# Side-chain substitutions in a minibinder against a DUF4433 protein

A helical tryptophan is the most distinctive residue at this site on the target, a bacterial DUF4433 domain-containing protein. The sequence used may be just one domain of it.

Target sequence: MGALFHISDDPAIARFEPRMADGGVPLVWAIDAAHVAHYLLPRDCPRVCFRAGPAATPEDRARLIGPTAARAVVAIEAAWLARAASATLYCYTMPPEGFALRDEVAGYYVSALPAVPLAVRRIDDALAELLGHGVELRVTPSLWPLCDAVAASSLDFSCIRMRNAQPRGEGLGA

Starting 74-residue minibinder: MTKEEFVEKFKEIVNAKDYEPSKALKLLEDNPSLMTPKVARETQRAVALWKKRTGKMTKENQEVWDLIEELGIG

Predicted complex (target, then binder):
Amino acid sequence: MGALFHISDDPAIARFEPRMADGGVPLVWAIDAAHVAHYLLPRDCPRVCFRAGPAATPEDRARLIGPTAARAVVAIEAAWLARAASATLYCYTMPPEGFALRDEVAGYYVSALPAVPLAVRRIDDALAELLGHGVELRVTPSLWPLCDAVAASSLDFSCIRMRNAQPRGEGLGA
Amino acid sequence: MTKEEFVEKFKEIVNAKDYEPSKALKLLEDNPSLMTPKVARETQRAVALWKKRTGKMTKENQEVWDLIEELGIG
């Protein structure tokens, strides 16, 4: 297990307490280095993250990722760009004890135990750090068309905080 | 039921000619412990594929997305 992180806008977390999140079991979560860039954004910022995993077809890779050197794409909405560019975030290095892989595709680990972070680092330019992970940032007026296209594809994906995305433009039920 | 069975039953419901959104929501609400990240992504994929094939997005299928996010999965 490589290094684990927790990204937060709170500078003063002394101890991460398990909280009710999934399956009814209180958990602390952490993200691995390969996926931490998904979280270098304000907490409530909607985002669609995707990459070519083992099952990705050449057609889906070409259509949705395209001719890029990036290892992954993180897409946000234009309404969030200024907030993301000005965000101050804190990267907590998490202790490995008690953490187990929960989601290989999203790279996140969970623990039922309280966790005292090993270190904290302030991030003043979250977008620069996100890009420094070799990730492509896409800024789009609305995430739902991309989210639907990616979810219907063979790509690995995570759709985060979509409740905060612009409403679907086509309406529901029509 | 197994998580594979859950995903297959959800796909069957969404692809039915007489689609019944209440059955999809009930299946999700009755089986929250079967919602792993893999199952959540496969369920999201099934809804997205249904939307692609039909050109429609219903309130009930949007509630599937909302429930998955509320459960803190995926």

All structures here are predicted, and every effect on binding is computed from their interfaces rather than measured. Each variant is built from and compared with the parent sequence, meaning the best design up to that point.

## 1. Glutamine 62 to tyrosine

Gln62, in binder helix 4, packs against the target's Trp144 and Leu172 and hydrogen-bonds to its Arg168. Following the substitution to tyrosine, predicted binding is essentially unaltered, and the parent sequence stays.

Tyr62 rests against Arg168 but loses glutamine's other interactions. Elsewhere, binder Pro37 gains packing on target Tyr108 while binder Met57 loses contacts, so gains and losses may roughly cancel.

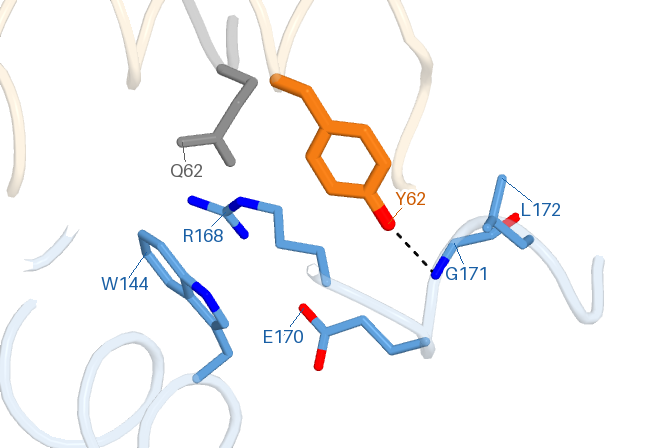
Glutamine 62 to tyrosine near target Trp144, Arg168 and Leu172, with the old side chain gray, the new one orange and target residues blue. The close-ups each come from a single predicted structure, whose polar contacts are dashed; the text follows the consensus of the predictions, so the two can differ.

## 2. Alanine 48 to aspartate

Ala48, in binder helix 3, lies against the target's helical Asp148, Ala151 and Ala152. The binder with aspartate here is predicted to underperform the parent sequence by a wide margin and is dropped.

It adopts a different pose, in which Asp48 forms a salt bridge with target Arg168 and touches Leu172. The original spot probably has little room for a larger side chain, and a carboxylate there would also face the like charge of Asp148.

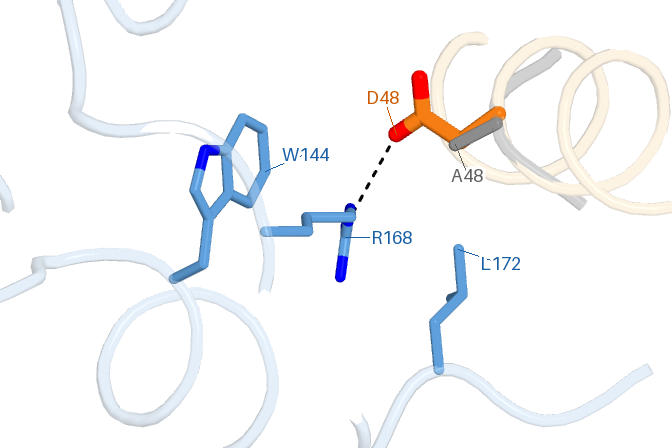
Alanine 48 to aspartate near target Trp144, Arg168 and Leu172, with the old binder laid onto the new pose.

## 3. Alanine 48 to phenylalanine

The same binder alanine, with its methyl group against target Asp148, Ala151 and Ala152, now becomes phenylalanine. Relative to the parent sequence, this makes the predicted interaction much weaker, and the alanine stays.

No reliable binding arrangement emerges. Phenylalanine is uncharged, so bulk alone seems enough to disrupt this close approach of helices.

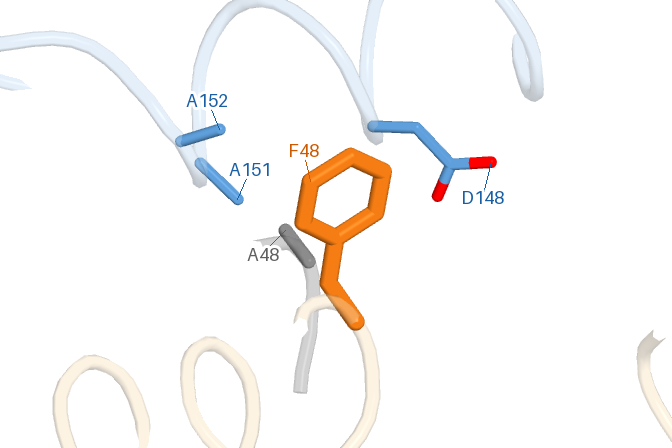
Alanine 48 to phenylalanine beside target Asp148, Ala151 and Ala152.

## 4. Arginine 45 to asparagine

Consider arginine 45 to asparagine in binder helix 3, where the arginine packs on target Ala151 and hydrogen-bonds to the backbone of Ser153. Relative to the parent sequence, predicted affinity is sharply lowered, and the variant is discarded.

Its position on the target is uncertain. Asparagine can donate hydrogen bonds, but it is probably too short to reach the backbone that arginine engages.

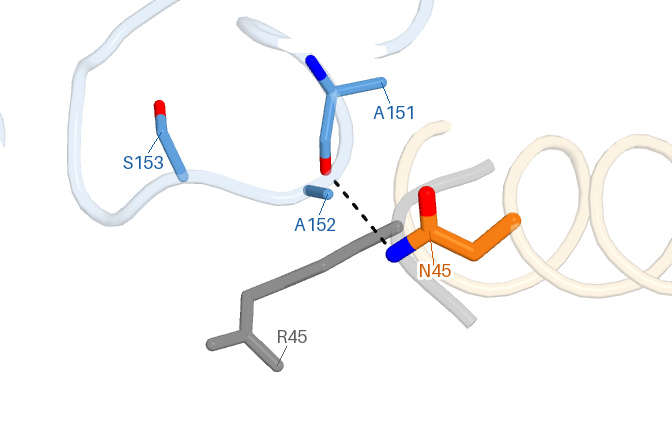
Arginine 45 to asparagine beside target Ala151, Ala152 and Ser153.

## 5. Arginine 45 to phenylalanine

Here phenylalanine replaces the binder arginine that contacts target Ala151 and Ser153. Following this substitution, predicted binding is greatly reduced, so Arg45 remains.

Again the complex cannot be modelled with confidence. An aromatic ring offers packing surface but no donor for a backbone carbonyl. Together with the asparagine variant, this suggests a need for both reach and hydrogen bonding.

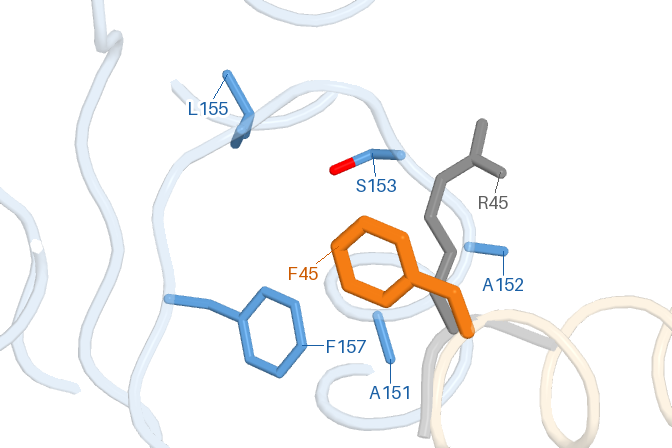
Arginine 45 to phenylalanine near target Ala151, Ser153 and Phe157, with the variant laid onto the earlier design's pose.

## 6. Methionine 35 to glutamate and lysine 59 to phenylalanine

The binder's loop residue Met35 grazes target Arg102, and Lys59 in helix 4 brushes target Leu172 and Gly173. The binder with glutamate and phenylalanine at these positions is predicted to fall far short of the parent sequence and is set aside.

Glu35 still only grazes Arg102, and Phe59 finds no lasting partner. Binder Met57 loses its contacts with Leu172 and Gly173, and binder Trp65 no longer packs on target Cys159. These indirect losses may matter, but neither substitution can be singled out.

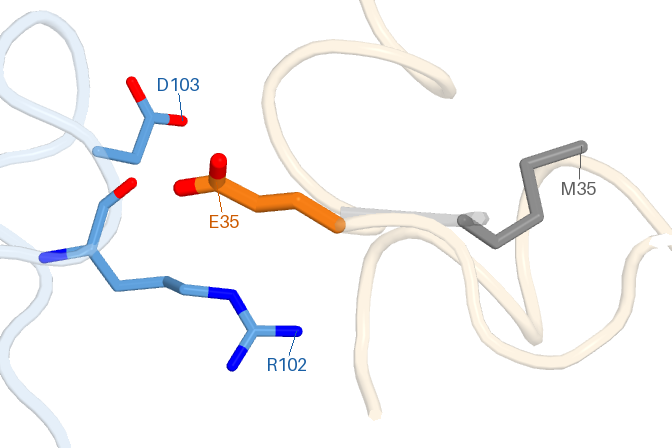
Methionine 35 to glutamate near target Arg102 and Asp103, with the old binder laid onto the new pose.

## 7. Arginine 41 to lysine and glutamate 69 to glutamine

Arg41, in binder helix 3, forms a salt bridge with target Asp103 and packs on Val105 and Phe157. Glu69, in helix 4, hydrogen-bonds to the target backbone from Arg161 to Arg163 and pairs with the charge of Arg163. Relative to the parent sequence, the two substitutions make the predicted interaction neither appreciably stronger nor weaker, and they are not kept.

Lys41 retains the Asp103 and Phe157 contacts. Gln69 gives up the salt bridge and hydrogen-bonds to the backbone of target Cys159 instead. Each seems to preserve enough of the original chemistry.

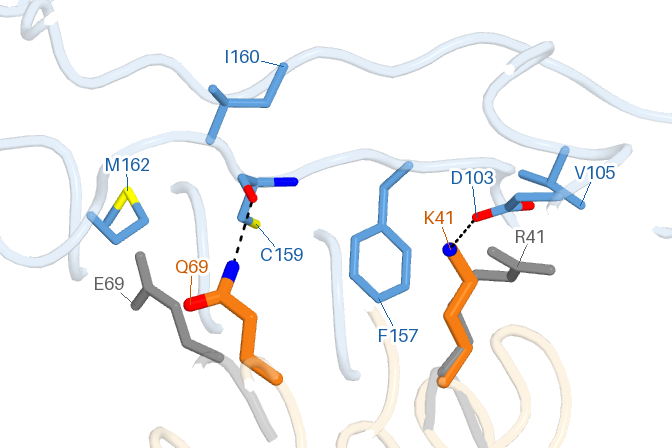
Glutamate 69 to glutamine and arginine 41 to lysine near target Asp103, Phe157 and Cys159, with the old binder laid onto the new pose.

## 8. Leucine 49 to proline

Consider leucine 49 to proline in binder helix 3, where the leucine rests on target Ala152. Predicted affinity is lowered relative to the parent sequence, which is retained.

The pose shifts, placing Pro49 against target Asp148, and binder Met57 and Gln62 lose their packing on target Leu172. Proline lacks the amide hydrogen needed for helical hydrogen bonding and may distort this central helix.

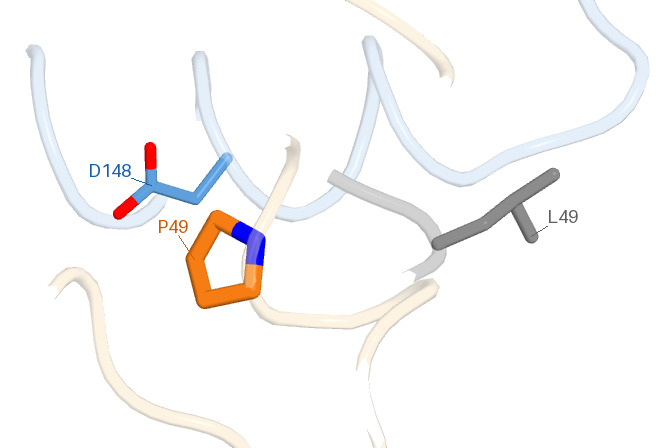
Leucine 49 to proline beside target Asp148, with the old binder laid onto the new pose.

## 9. Leucine 25 to methionine and glycine 74 to glutamine

Leu25, in binder helix 2, makes no persistent target contact, while the terminal Gly74 skims target Ser158 and Cys159. Following the substitutions to methionine and glutamine, predicted binding is enhanced, and this variant becomes the parent sequence.

Met25 also stays clear of the target, but Gln74 packs on its Ala21. Binder Thr58 and Lys59 gain packing on target Ala174 and Leu172, respectively, although Glu69 loses its salt bridge. Extra contact at the edges may help, but the contributions of the two substitutions cannot be separated.

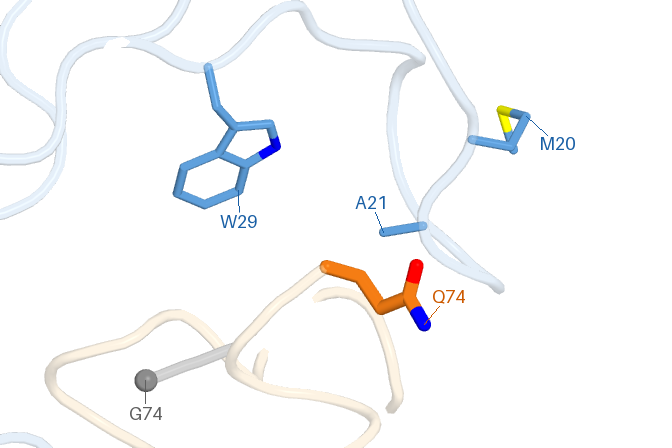
Glycine 74 to glutamine near target Met20, Ala21 and Trp29, with the old binder laid onto the new pose.

## 10. Alanine 48 to threonine

In the current parent sequence, binder Ala48 packs on target Ala151 and Ala152. The binder with threonine here is predicted to underperform that parent and is not carried forward.

Thr48 contacts Asp148 and Ala151, and binder Trp65 loses its own packing on Ala151. Even a small branched side chain appears to crowd this spot, though the predicted cost is less severe than with aspartate or phenylalanine.

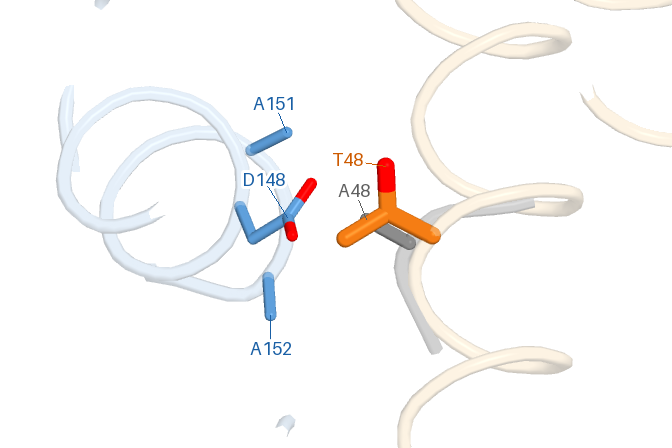
Alanine 48 to threonine beside target Asp148, Ala151 and Ala152.

## 11. Arginine 41 to phenylalanine and glutamine 62 to glutamate

Binder Arg41 engages target Asp103, Val105 and Phe157, while Gln62 packs on target Trp144 and hydrogen-bonds to Arg168. Relative to the parent sequence, phenylalanine and glutamate at these positions make the predicted interaction far weaker, and both are dropped.

The variant has no dependable pose. Losing the salt bridge to Asp103 is a plausible cause, since lysine preserved it in variant 7, but the new charge at position 62 could also contribute.

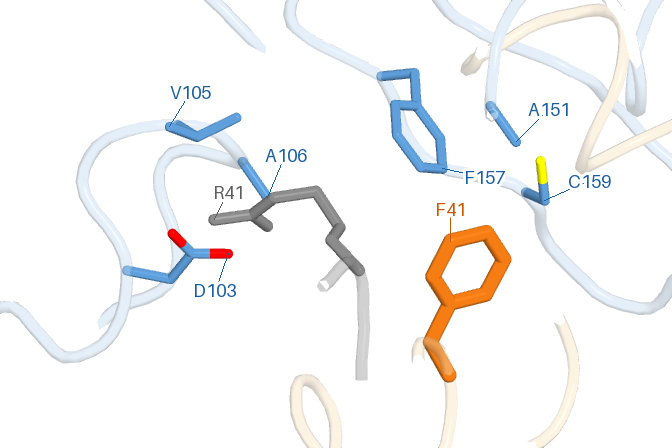
Arginine 41 to phenylalanine near target Asp103, Val105 and Phe157, with the variant laid onto the earlier design's pose.

## 12. Glutamate 60 to methionine and glutamate 69 to valine

Consider glutamate 60 to methionine with glutamate 69 to valine, both in binder helix 4. Glu60 has no regular target partner, whereas Glu69 hydrogen-bonds to the backbone of target Arg161 and Met162. Predicted affinity is lowered relative to the parent sequence, which stays in place.

Neither new residue holds a contact, and binder Gln62 loses its packing on target Trp144. Unlike glutamate or glutamine, valine has no side-chain group to bond with the backbone. That is a likely cost, although it is not tested alone.

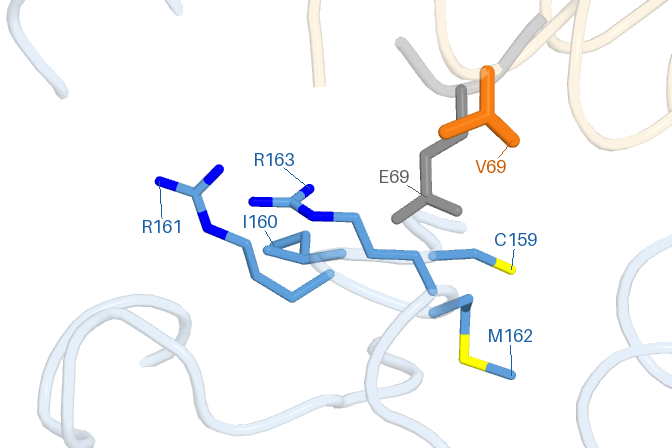
Glutamate 69 to valine near target Arg161, Met162 and Arg163.

## 13. Proline 32 to lysine

Pro32, in binder helix 2, has no consistent contact with the target. Following its substitution to lysine, predicted binding is enhanced, and the variant is adopted as the parent sequence.

Lys32 only brushes target Gly23. Farther away, binder Arg45 gains hydrogen bonds to the backbone of target Ala151 and Leu155, and Glu69 regains its salt bridge with Arg163, while the edge packing of Thr58 and Lys59 disappears. The benefit may come from a subtle reseating of the binder.

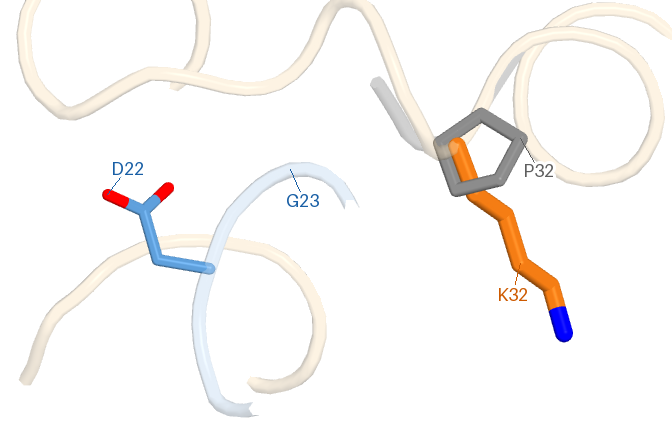
Proline 32 to lysine near target Asp22 and Gly23.

## 14. Lysine 32 to tryptophan

Tryptophan now replaces binder Lys32, which lightly touches target Gly23. This binder is predicted to underperform the parent sequence, so lysine is kept.

Trp32 merely grazes target Asp22, and Arg45 loses its newly gained hydrogen bonds. Simply removing proline therefore seems insufficient. A flexible positive side chain may suit the vicinity of Asp22, although Lys32 forms no salt bridge with it.

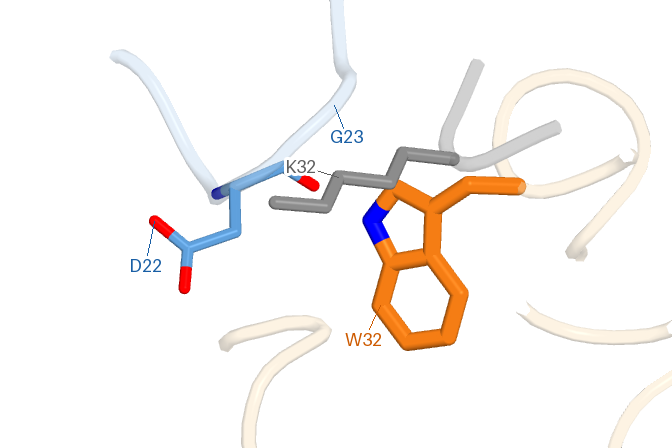
Lysine 32 to tryptophan near target Asp22 and Gly23.

## 15. Arginine 41 to lysine and glutamine 74 to leucine

Binder Arg41 still contacts target Asp103, Val105 and Phe157, and Gln74 now just skims target Tyr108 and Arg161. Relative to the parent sequence, lysine and leucine at these positions make the predicted interaction weaker, and neither is kept.

Lys41 retains Phe157 but pairs with target Asp156 instead of Asp103. Leu74 packs on target Trp29 and Tyr108, while binder Pro37 loses contact with target Arg102. Lysine was tolerated in variant 7, so the cause may be the leucine or the changed context.

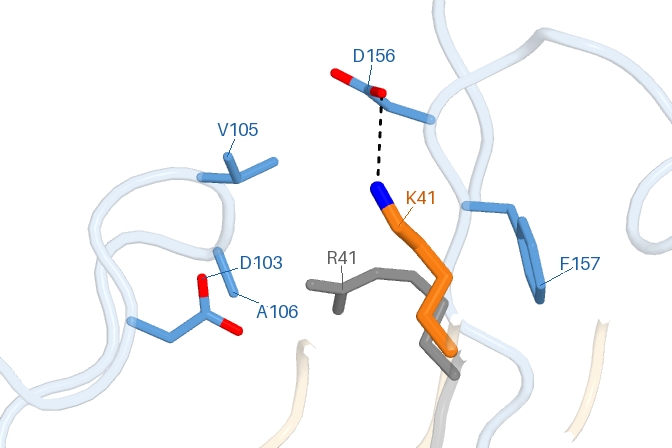
Arginine 41 to lysine near target Asp103, Asp156 and Phe157.

## The resulting design

The best design overall is variant 13, which carries leucine 25 to methionine, proline 32 to lysine and glycine 74 to glutamine. Its interface is modelled with confidence, and it is predicted to bind far better than the starting binder.

Final sequence: MTKEEFVEKFKEIVNAKDYEPSKAMKLLEDNKSLMTPKVARETQRAVALWKKRTGKMTKENQEVWDLIEELGIQ

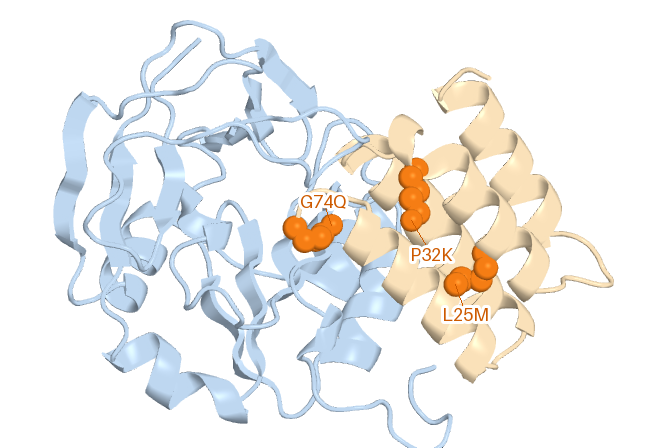
The whole final complex, with the target pale blue, the binder pale orange and the side chains that differ from the start as orange spheres.

## What the target wants

The predictions favor an interface carried by binder helices 3 and 4. Position 48 needs a very small side chain against target Ala151 and Ala152, and position 45 suits arginine, which reaches the backbone of Ala151, Ser153 and Leu155. Position 41 appears to want a positive charge for Asp103, and position 69 a polar group for the backbone around Met162. Position 62 accepts glutamine or tyrosine. Binder Trp65 packs on target Trp144, Cys147, Ala151 and Cys159, and Lys51 pairs with Asp148, though neither is tested by substitution.

The predictions argue against bulk or negative charge at 48, short or aromatic residues at 45, proline at 49 and tryptophan at 32. The computed gains come from keeping the central residues and adjusting the periphery, where lysine at 32 is the only improvement isolated by a single substitution.